Substitutions in a nanobody against an AraC-type domain

The target is the AraC-type arabinose-binding/dimerisation domain-containing protein from Fluviispira, possibly just one domain of it: MPIKRTILKNDKSIFIVKLNLDANDFIAEHSSSAIVTATVTSGLGIFNVGGIENKICQGSFIFMNPDEKHSIQAFESLELIVHHINISHKVSIEAGHICGMTKN

The starting nanobody, numbered sequentially and not by an antibody scheme, is: QVQLVESGGGLVQAGGTLKLSCAASGSLSSFQNFAWYRQAPGKQRELVASILGGDIIKYADSVKGRFTISKDNAENTLYLRMNSLKPEDTAVYYCKAARKRGRDSESYWGQGTQVTVSS

Every structure and outcome here comes from computational prediction, and none from an experiment.

1. Problem: What does Ala98Ile, in the binder's CDR3, do to the starting design? Solution: It is predicted to be advantageous. Alanine only grazes target Asn24, Asp25 and Phe26, whereas isoleucine packs against Asn24 and Phe26. The added nonpolar surface probably outweighs the loss of binder Tyr37's hydrogen bond to the target Ala23 backbone and binder Lys96's salt bridge with target Asp25. This variant becomes the baseline.

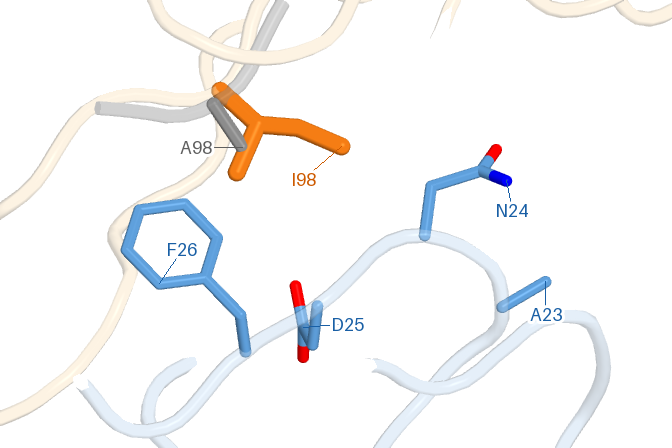
Ala98Ile beside target Ala23, Asn24, Asp25 and Phe26, with the old side chain in gray, the new one in orange and target residues in blue. In every panel, a dashed line is a polar contact in that particular model; the discussion ignores those that don't recur across predictions.

2. Problem: How does the baseline respond to Ile56Trp in CDR2? Solution: The modelled interface deteriorates. Isoleucine has no lasting contact with the target, and tryptophan reaches target Phe75. An added aromatic contact would usually be welcome, so the contacts do not explain this result. The baseline keeps Ile56.

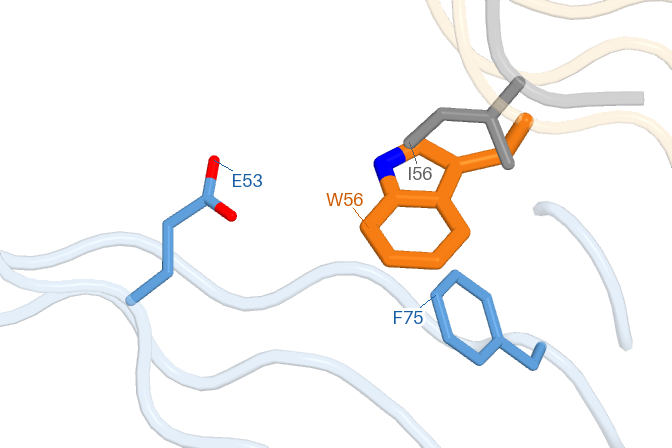
Ile56Trp with target Glu53 and Phe75.

3. Problem: What follows from Arg99Thr/Ser107Tyr, both in CDR3? Solution: The pair is predicted to be severely damaging. Position 99 only brushes target Phe26 with either side chain. Ser107 hydrogen-bonds to target Asp25, while tyrosine instead packs against target Met1 and bonds to its backbone. Binder Ser50 gains a hydrogen bond to target Asn24, and binder Lys96 loses its bond to the target Ala23 backbone. Trading Asp25 for a potentially mobile chain end may be costly, though neither substitution is tested alone. Both are dropped.

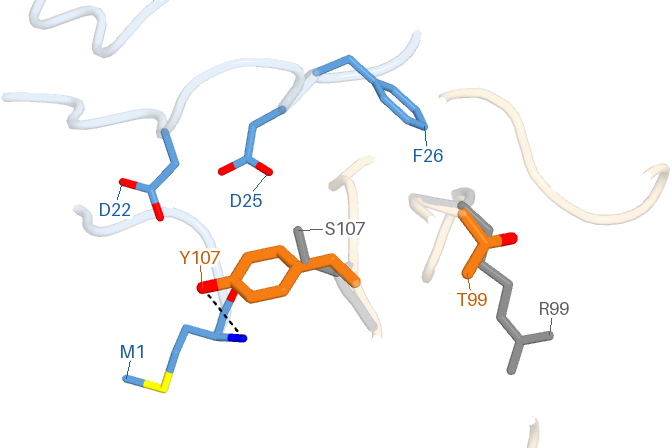
Arg99Thr/Ser107Tyr with target Met1, Asp22, Asp25 and Phe26.

4. Problem: What happens with Lys58Asp/Ser105Gly, in CDR2 and CDR3 respectively? Solution: The modelled interface deteriorates sharply, and the binder can no longer be placed reliably. In the baseline, Lys58 lies against target Phe75. Ser105 packs on target Asp25 and Phe26, hydrogen-bonds to Asp25, and bonds to the Phe26 backbone through both its side chain and its main chain. Glycine removes that hydroxyl and loosens the loop, while aspartate lacks lysine's long aliphatic stem. Either could matter, and the baseline stands.

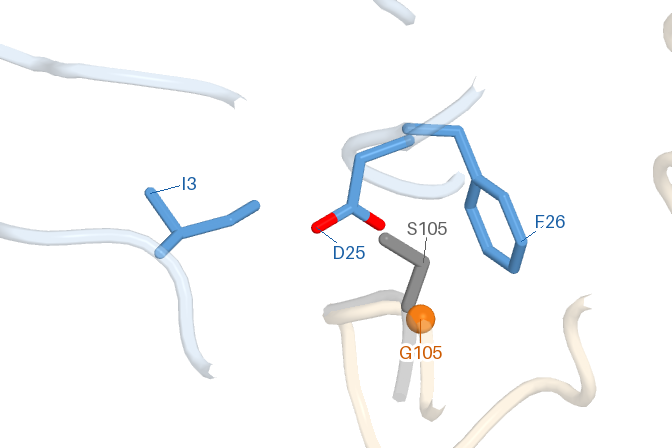
Ser105Gly with target Ile3, Asp25 and Phe26.

5. Problem: How does Arg103Asp/Asp104His in CDR3 fare? Solution: It is predicted to be highly damaging, with no trustworthy binding arrangement. Baseline Arg103 packs against target Ile27 and His30 and makes a backbone-to-backbone hydrogen bond with target Ala28. Asp104 rests on target Ile3 and forms a salt bridge with target Arg5. The pair shortens the first side chain, reverses its charge and removes the neighbouring acid, plausibly undoing both the packing and the charge pairing. It is not kept.

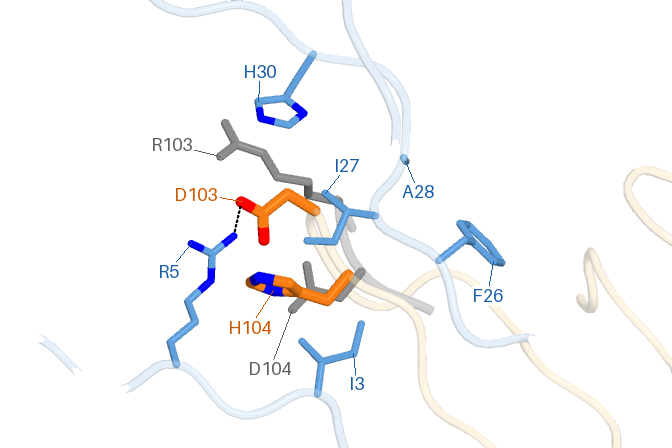
Arg103Asp/Asp104His with target Ile3, Arg5, Ile27, Ala28 and His30.

6. Problem: What is the effect of Lys96Glu/Arg103Leu in CDR3? Solution: A large deterioration of the modelled interface follows, leaving the binder's position uncertain. Baseline Lys96 donates a hydrogen bond to the target Ala23 backbone. Glutamate cannot do so, and it would bring negative charge near target Asp25. Leucine is shorter and more branched than the arginine that lies along target Ile27 and His30. These possible costs cannot be separated, and the baseline is unchanged.

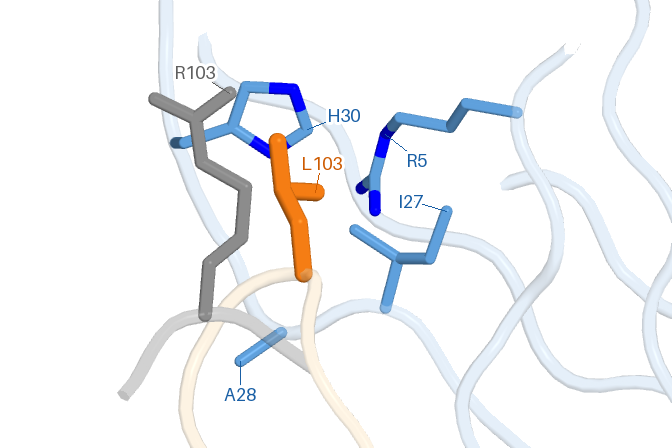
Arg103Leu, laid onto the baseline's pose, with target Arg5, Ile27, Ala28 and His30.

7. Problem: Where does Asn33Ser/Arg99Gly, in CDR1 and CDR3, leave the design? Solution: The pair is predicted to be very damaging, and no dependable docking emerges. Baseline Asn33 hydrogen-bonds to the backbone of target Asn24 and to target Gln73, distances that serine may be too short to span. Arg99 hardly meets target Phe26, but glycine there could make the loop too flexible. Neither substitution is carried forward.

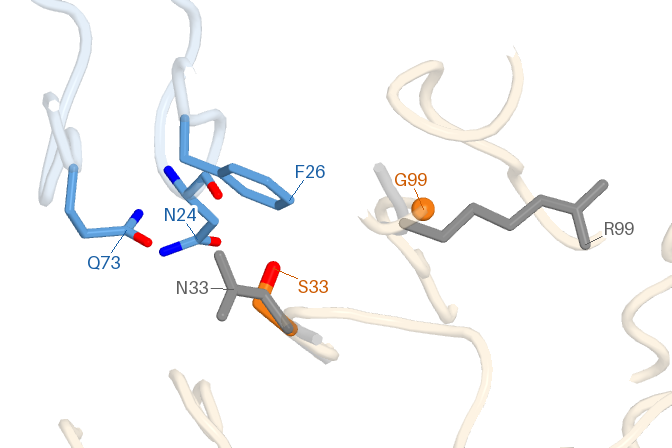
Asn33Ser/Arg99Gly, laid onto the baseline's pose, with target Asn24, Phe26 and Gln73.

8. Problem: What comes of Arg103Ser/Asp104Glu in CDR3? Solution: The modelled interface deteriorates greatly, with no convincing placement of the binder. Serine offers little to replace arginine's packing on target Ile27 and His30. Glutamate keeps the charge that pairs with target Arg5, but holds it one carbon farther out. Retaining an acid at 104 is therefore not enough in this combination, and the baseline stays.

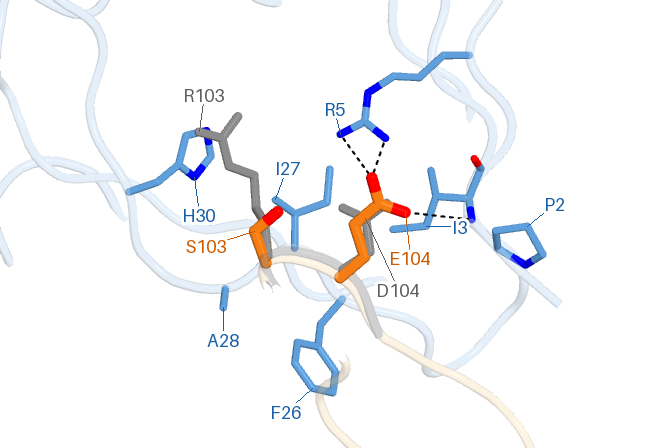
Arg103Ser/Asp104Glu with target Ile3, Arg5, Ile27, Ala28 and His30.

9. Problem: How does the design respond to Arg103Asn/Ser105Gly in CDR3? Solution: The predicted damage is large. Both positions keep their main-chain hydrogen bonds, 103 with target Ala28 and 105 with target Phe26. Gone are arginine's packing on target Ile27 and His30, serine's packing on target Asp25 and Phe26, and the bonds made by serine's hydroxyl. This suggests that backbone pairing needs side-chain support here. The pair is discarded.

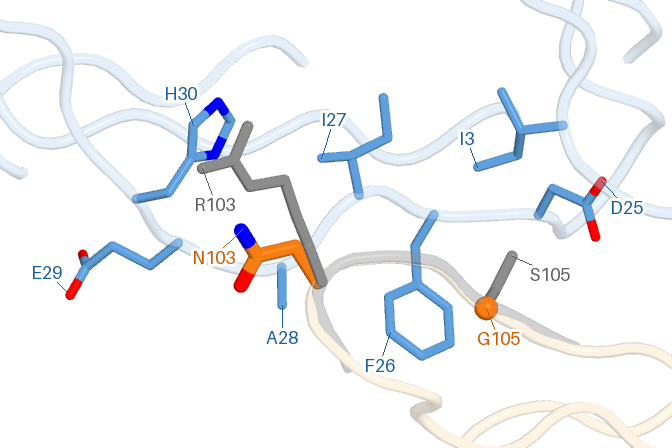
Arg103Asn/Ser105Gly with target Asp25, Phe26, Ile27, Ala28 and His30.

10. Problem: What does Gln32Lys/Lys58Tyr, in CDR1 and CDR2, do? Solution: The modelled interface deteriorates markedly. Gln32 packs on target Phe26 and Lys58 on target Phe75, but neither replacement holds a contact. Binder Ile98 also slips off target Asn24. Binder Ser50 gains a hydrogen bond to target Asn24 and binder Lys96 a salt bridge with target Asp25, yet these apparently cannot repay the lost packing. The baseline remains.

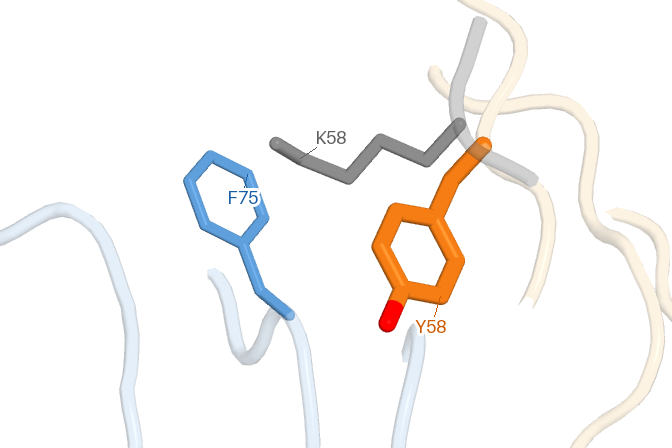
Lys58Tyr with target Phe75.

11. Problem: What is the outcome of Gln32Asp/Asp104Asn, in CDR1 and CDR3? Solution: It is predicted to be strongly damaging, and the binder finds no reliable seat. Aspartate is short and charged, probably a poor replacement for glutamine against the ring of target Phe26. Asparagine preserves the shape of Asp104 but lacks the charge for its salt bridge with target Arg5. Either could be responsible, and neither is retained.

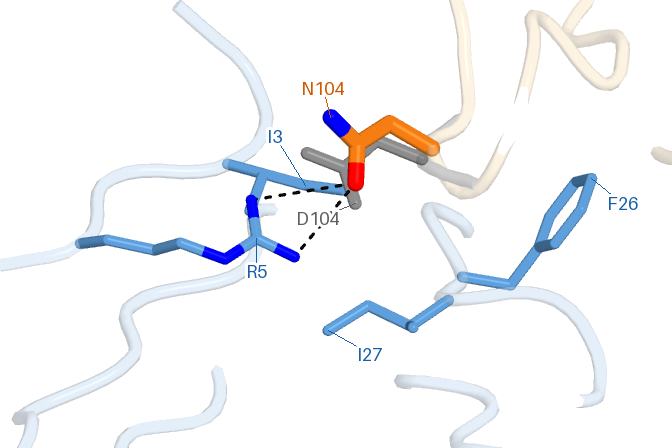
Asp104Asn with target Ile3, Arg5, Phe26 and Ile27.

12. Problem: What happens with Gly53Ser/Ile56Trp, both in CDR2? Solution: The modelled interface improves. Neither original residue holds a contact. Now the Ser53 backbone hydrogen-bonds to target Gln73, while Trp56 packs against target Ile46, Glu53, Lys55 and Phe75 and hydrogen-bonds to target Glu53. Binder Gln32 takes over from Asn33 in bonding to target Gln73. At target Asn24, binder Lys96 gains a hydrogen bond and binder Leu52 loses its packing. Since Trp56 alone is damaging in step 2, serine probably shapes the loop so that the large ring can settle in. The pair joins Ile98 in the baseline.

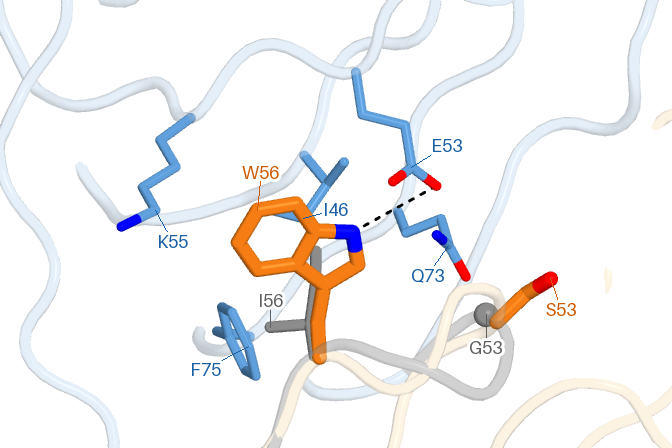
Gly53Ser/Ile56Trp, with the old binder laid onto the new pose, beside target Ile46, Glu53, Lys55, Gln73 and Phe75.

13. Problem: How does Trp56Leu/Ile98Ser, in CDR2 and CDR3, compare with this baseline? Solution: It is predicted to be heavily damaging. Leucine merely skims target Glu53, giving up tryptophan's broad packing and hydrogen bond. Serine scarcely reaches target Asn24 and Phe26, where isoleucine packs. Binder Gln32 and Ser53 lose their bonds to target Gln73, although binder Asn33 and Tyr37 recover some starting contacts. Shrinking both side chains probably leaves too much surface unfilled. Trp56 and Ile98 stay.

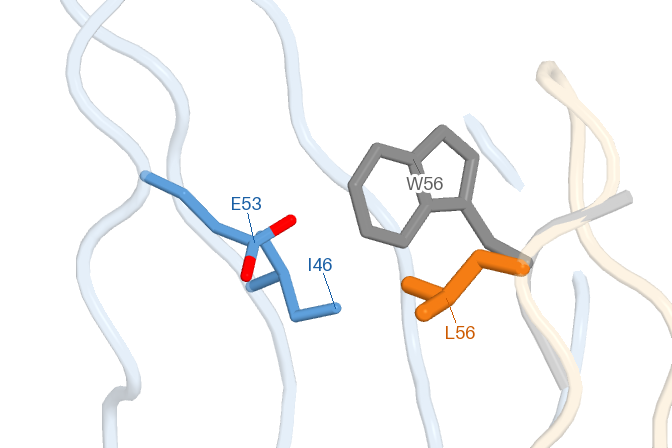
Trp56Leu, with the old binder laid onto the new pose, beside target Ile46 and Glu53.

14. Problem: What results from Gln32Arg/Ile98Phe, in CDR1 and CDR3? Solution: The pair is predicted to be advantageous. Arginine keeps the packing on target Phe26 but not glutamine's bond to target Gln73. Phenylalanine covers target Asp25 as well as Asn24 and Phe26. Binder Asn33 now packs on target Phe26, and at target Asn24 binder Leu52 packs and Ser50 bonds. Binder Tyr37 and Lys96 lose their bonds to Asn24, and Lys96 its bond to target Ala23. Fuller packing may explain the gain, though it cannot be assigned to one substitution. Both enter the baseline.

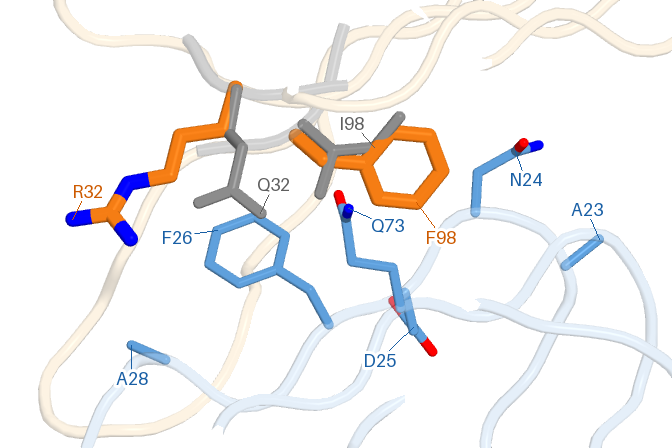
Gln32Arg/Ile98Phe with target Asn24, Asp25, Phe26 and Gln73.

15. Problem: What does Arg32Lys/Phe98Leu, at those same positions, do? Solution: It is predicted to be tolerated, with about the same result as the baseline. Lysine packs on target Phe26 as arginine does, while leucine keeps only the packing on target Asn24. Binder Ser50 and Leu52 let go of Asn24, but binder Tyr37 and Lys96 regain the hydrogen bonds lost in step 14, which may compensate. The baseline keeps Arg32 and Phe98.

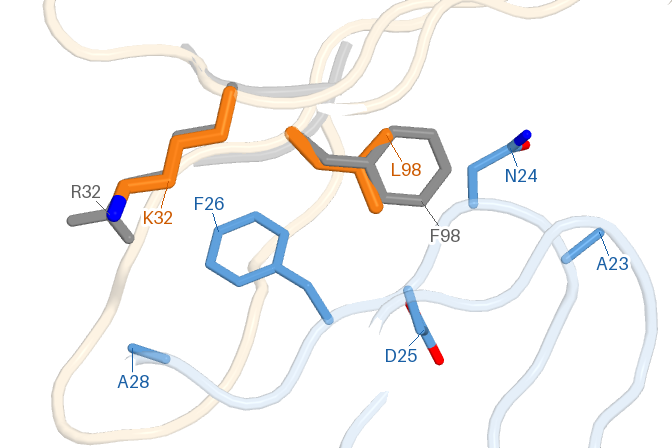
Arg32Lys/Phe98Leu with target Ala23, Asn24, Asp25 and Phe26.

16. Problem: How does Ile57Phe in CDR2 fare? Solution: The modelled interface deteriorates steeply. Isoleucine only brushes target Phe75, phenylalanine makes no persistent contact, and binder Asn33 loses its packing on target Phe26. These small changes do not account for so large a drop; the ring may disturb the loop that presents Trp56. Ile57 is retained.

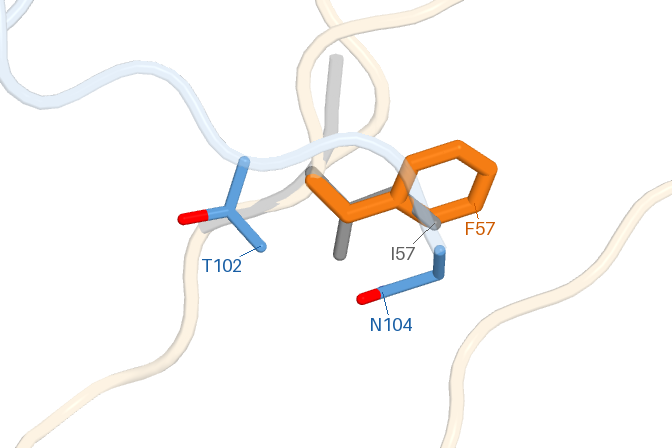
Ile57Phe, with the old binder laid onto the new pose, beside target Thr102 and Asn104.

17. Problem: What follows from Ser50Asn/Arg103Met, in CDR2 and CDR3? Solution: The modelled interface is essentially unchanged. Asn50 keeps serine's hydrogen bond to target Asn24, packs against it too, and bonds to the target Phe75 backbone. Methionine reproduces arginine's packing on target Ile27 and His30 and its backbone bond with target Ala28, suggesting that a long, flexible side chain matters more here than charge. Binder Tyr37 gains a bond to target Asn24 and Lys58 packs on target Leu44, while binder Asn33 and Leu52 lose packing on target Phe26 and Asn24, respectively. The baseline stands.

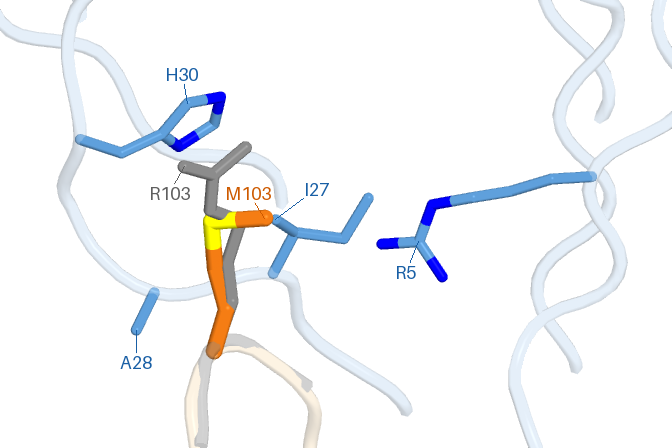
Arg103Met with target Arg5, Ile27, Ala28 and His30.

The best design overall comes from step 14 and carries Gln32Arg/Gly53Ser/Ile56Trp/Ala98Phe. Its interface is confidently modelled and is predicted to be far better than the starting one. Its sequence is: QVQLVESGGGLVQAGGTLKLSCAASGSLSSFRNFAWYRQAPGKQRELVASILSGDWIKYADSVKGRFTISKDNAENTLYLRMNSLKPEDTAVYYCKAFRKRGRDSESYWGQGTQVTVSS

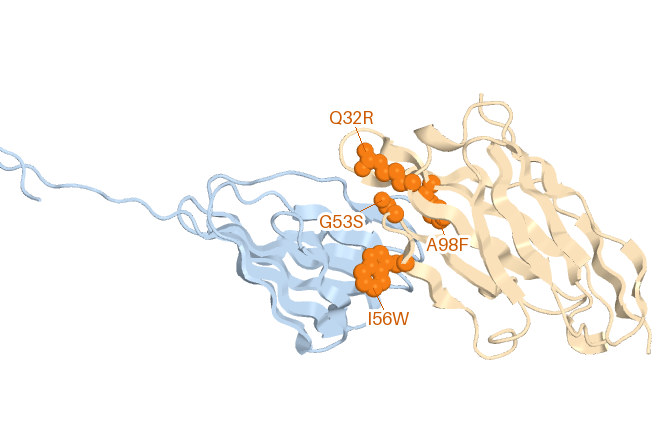
The whole final complex, with the target in pale blue, the binder in pale orange and the side chains that differ from the start as orange spheres.

The predictions favor a binder that closely covers the target from Asn24 to His30. They favor a sizeable hydrophobic residue at binder position 98, with arginine or lysine at 32 and Asn33 packing against target Phe26. Further along CDR3, they favor a long, unbranched side chain at 103 against target Ile27 and His30, aspartate at 104 facing target Arg5, and serine at 105 bonding to target Asp25 and Phe26. Much of this evidence comes from paired substitutions, so individual preferences are inferred.

At the target patch formed by Ile46, Glu53, Lys55, Gln73 and Phe75, the predictions favor Trp56 together with Ser53, with Leu52 and Lys58 resting on target Phe75. They argue against Trp56 with glycine left at 53, phenylalanine at 57, and combinations that shorten the packing side chains or strip away the polar contacts of binder positions 104 and 105.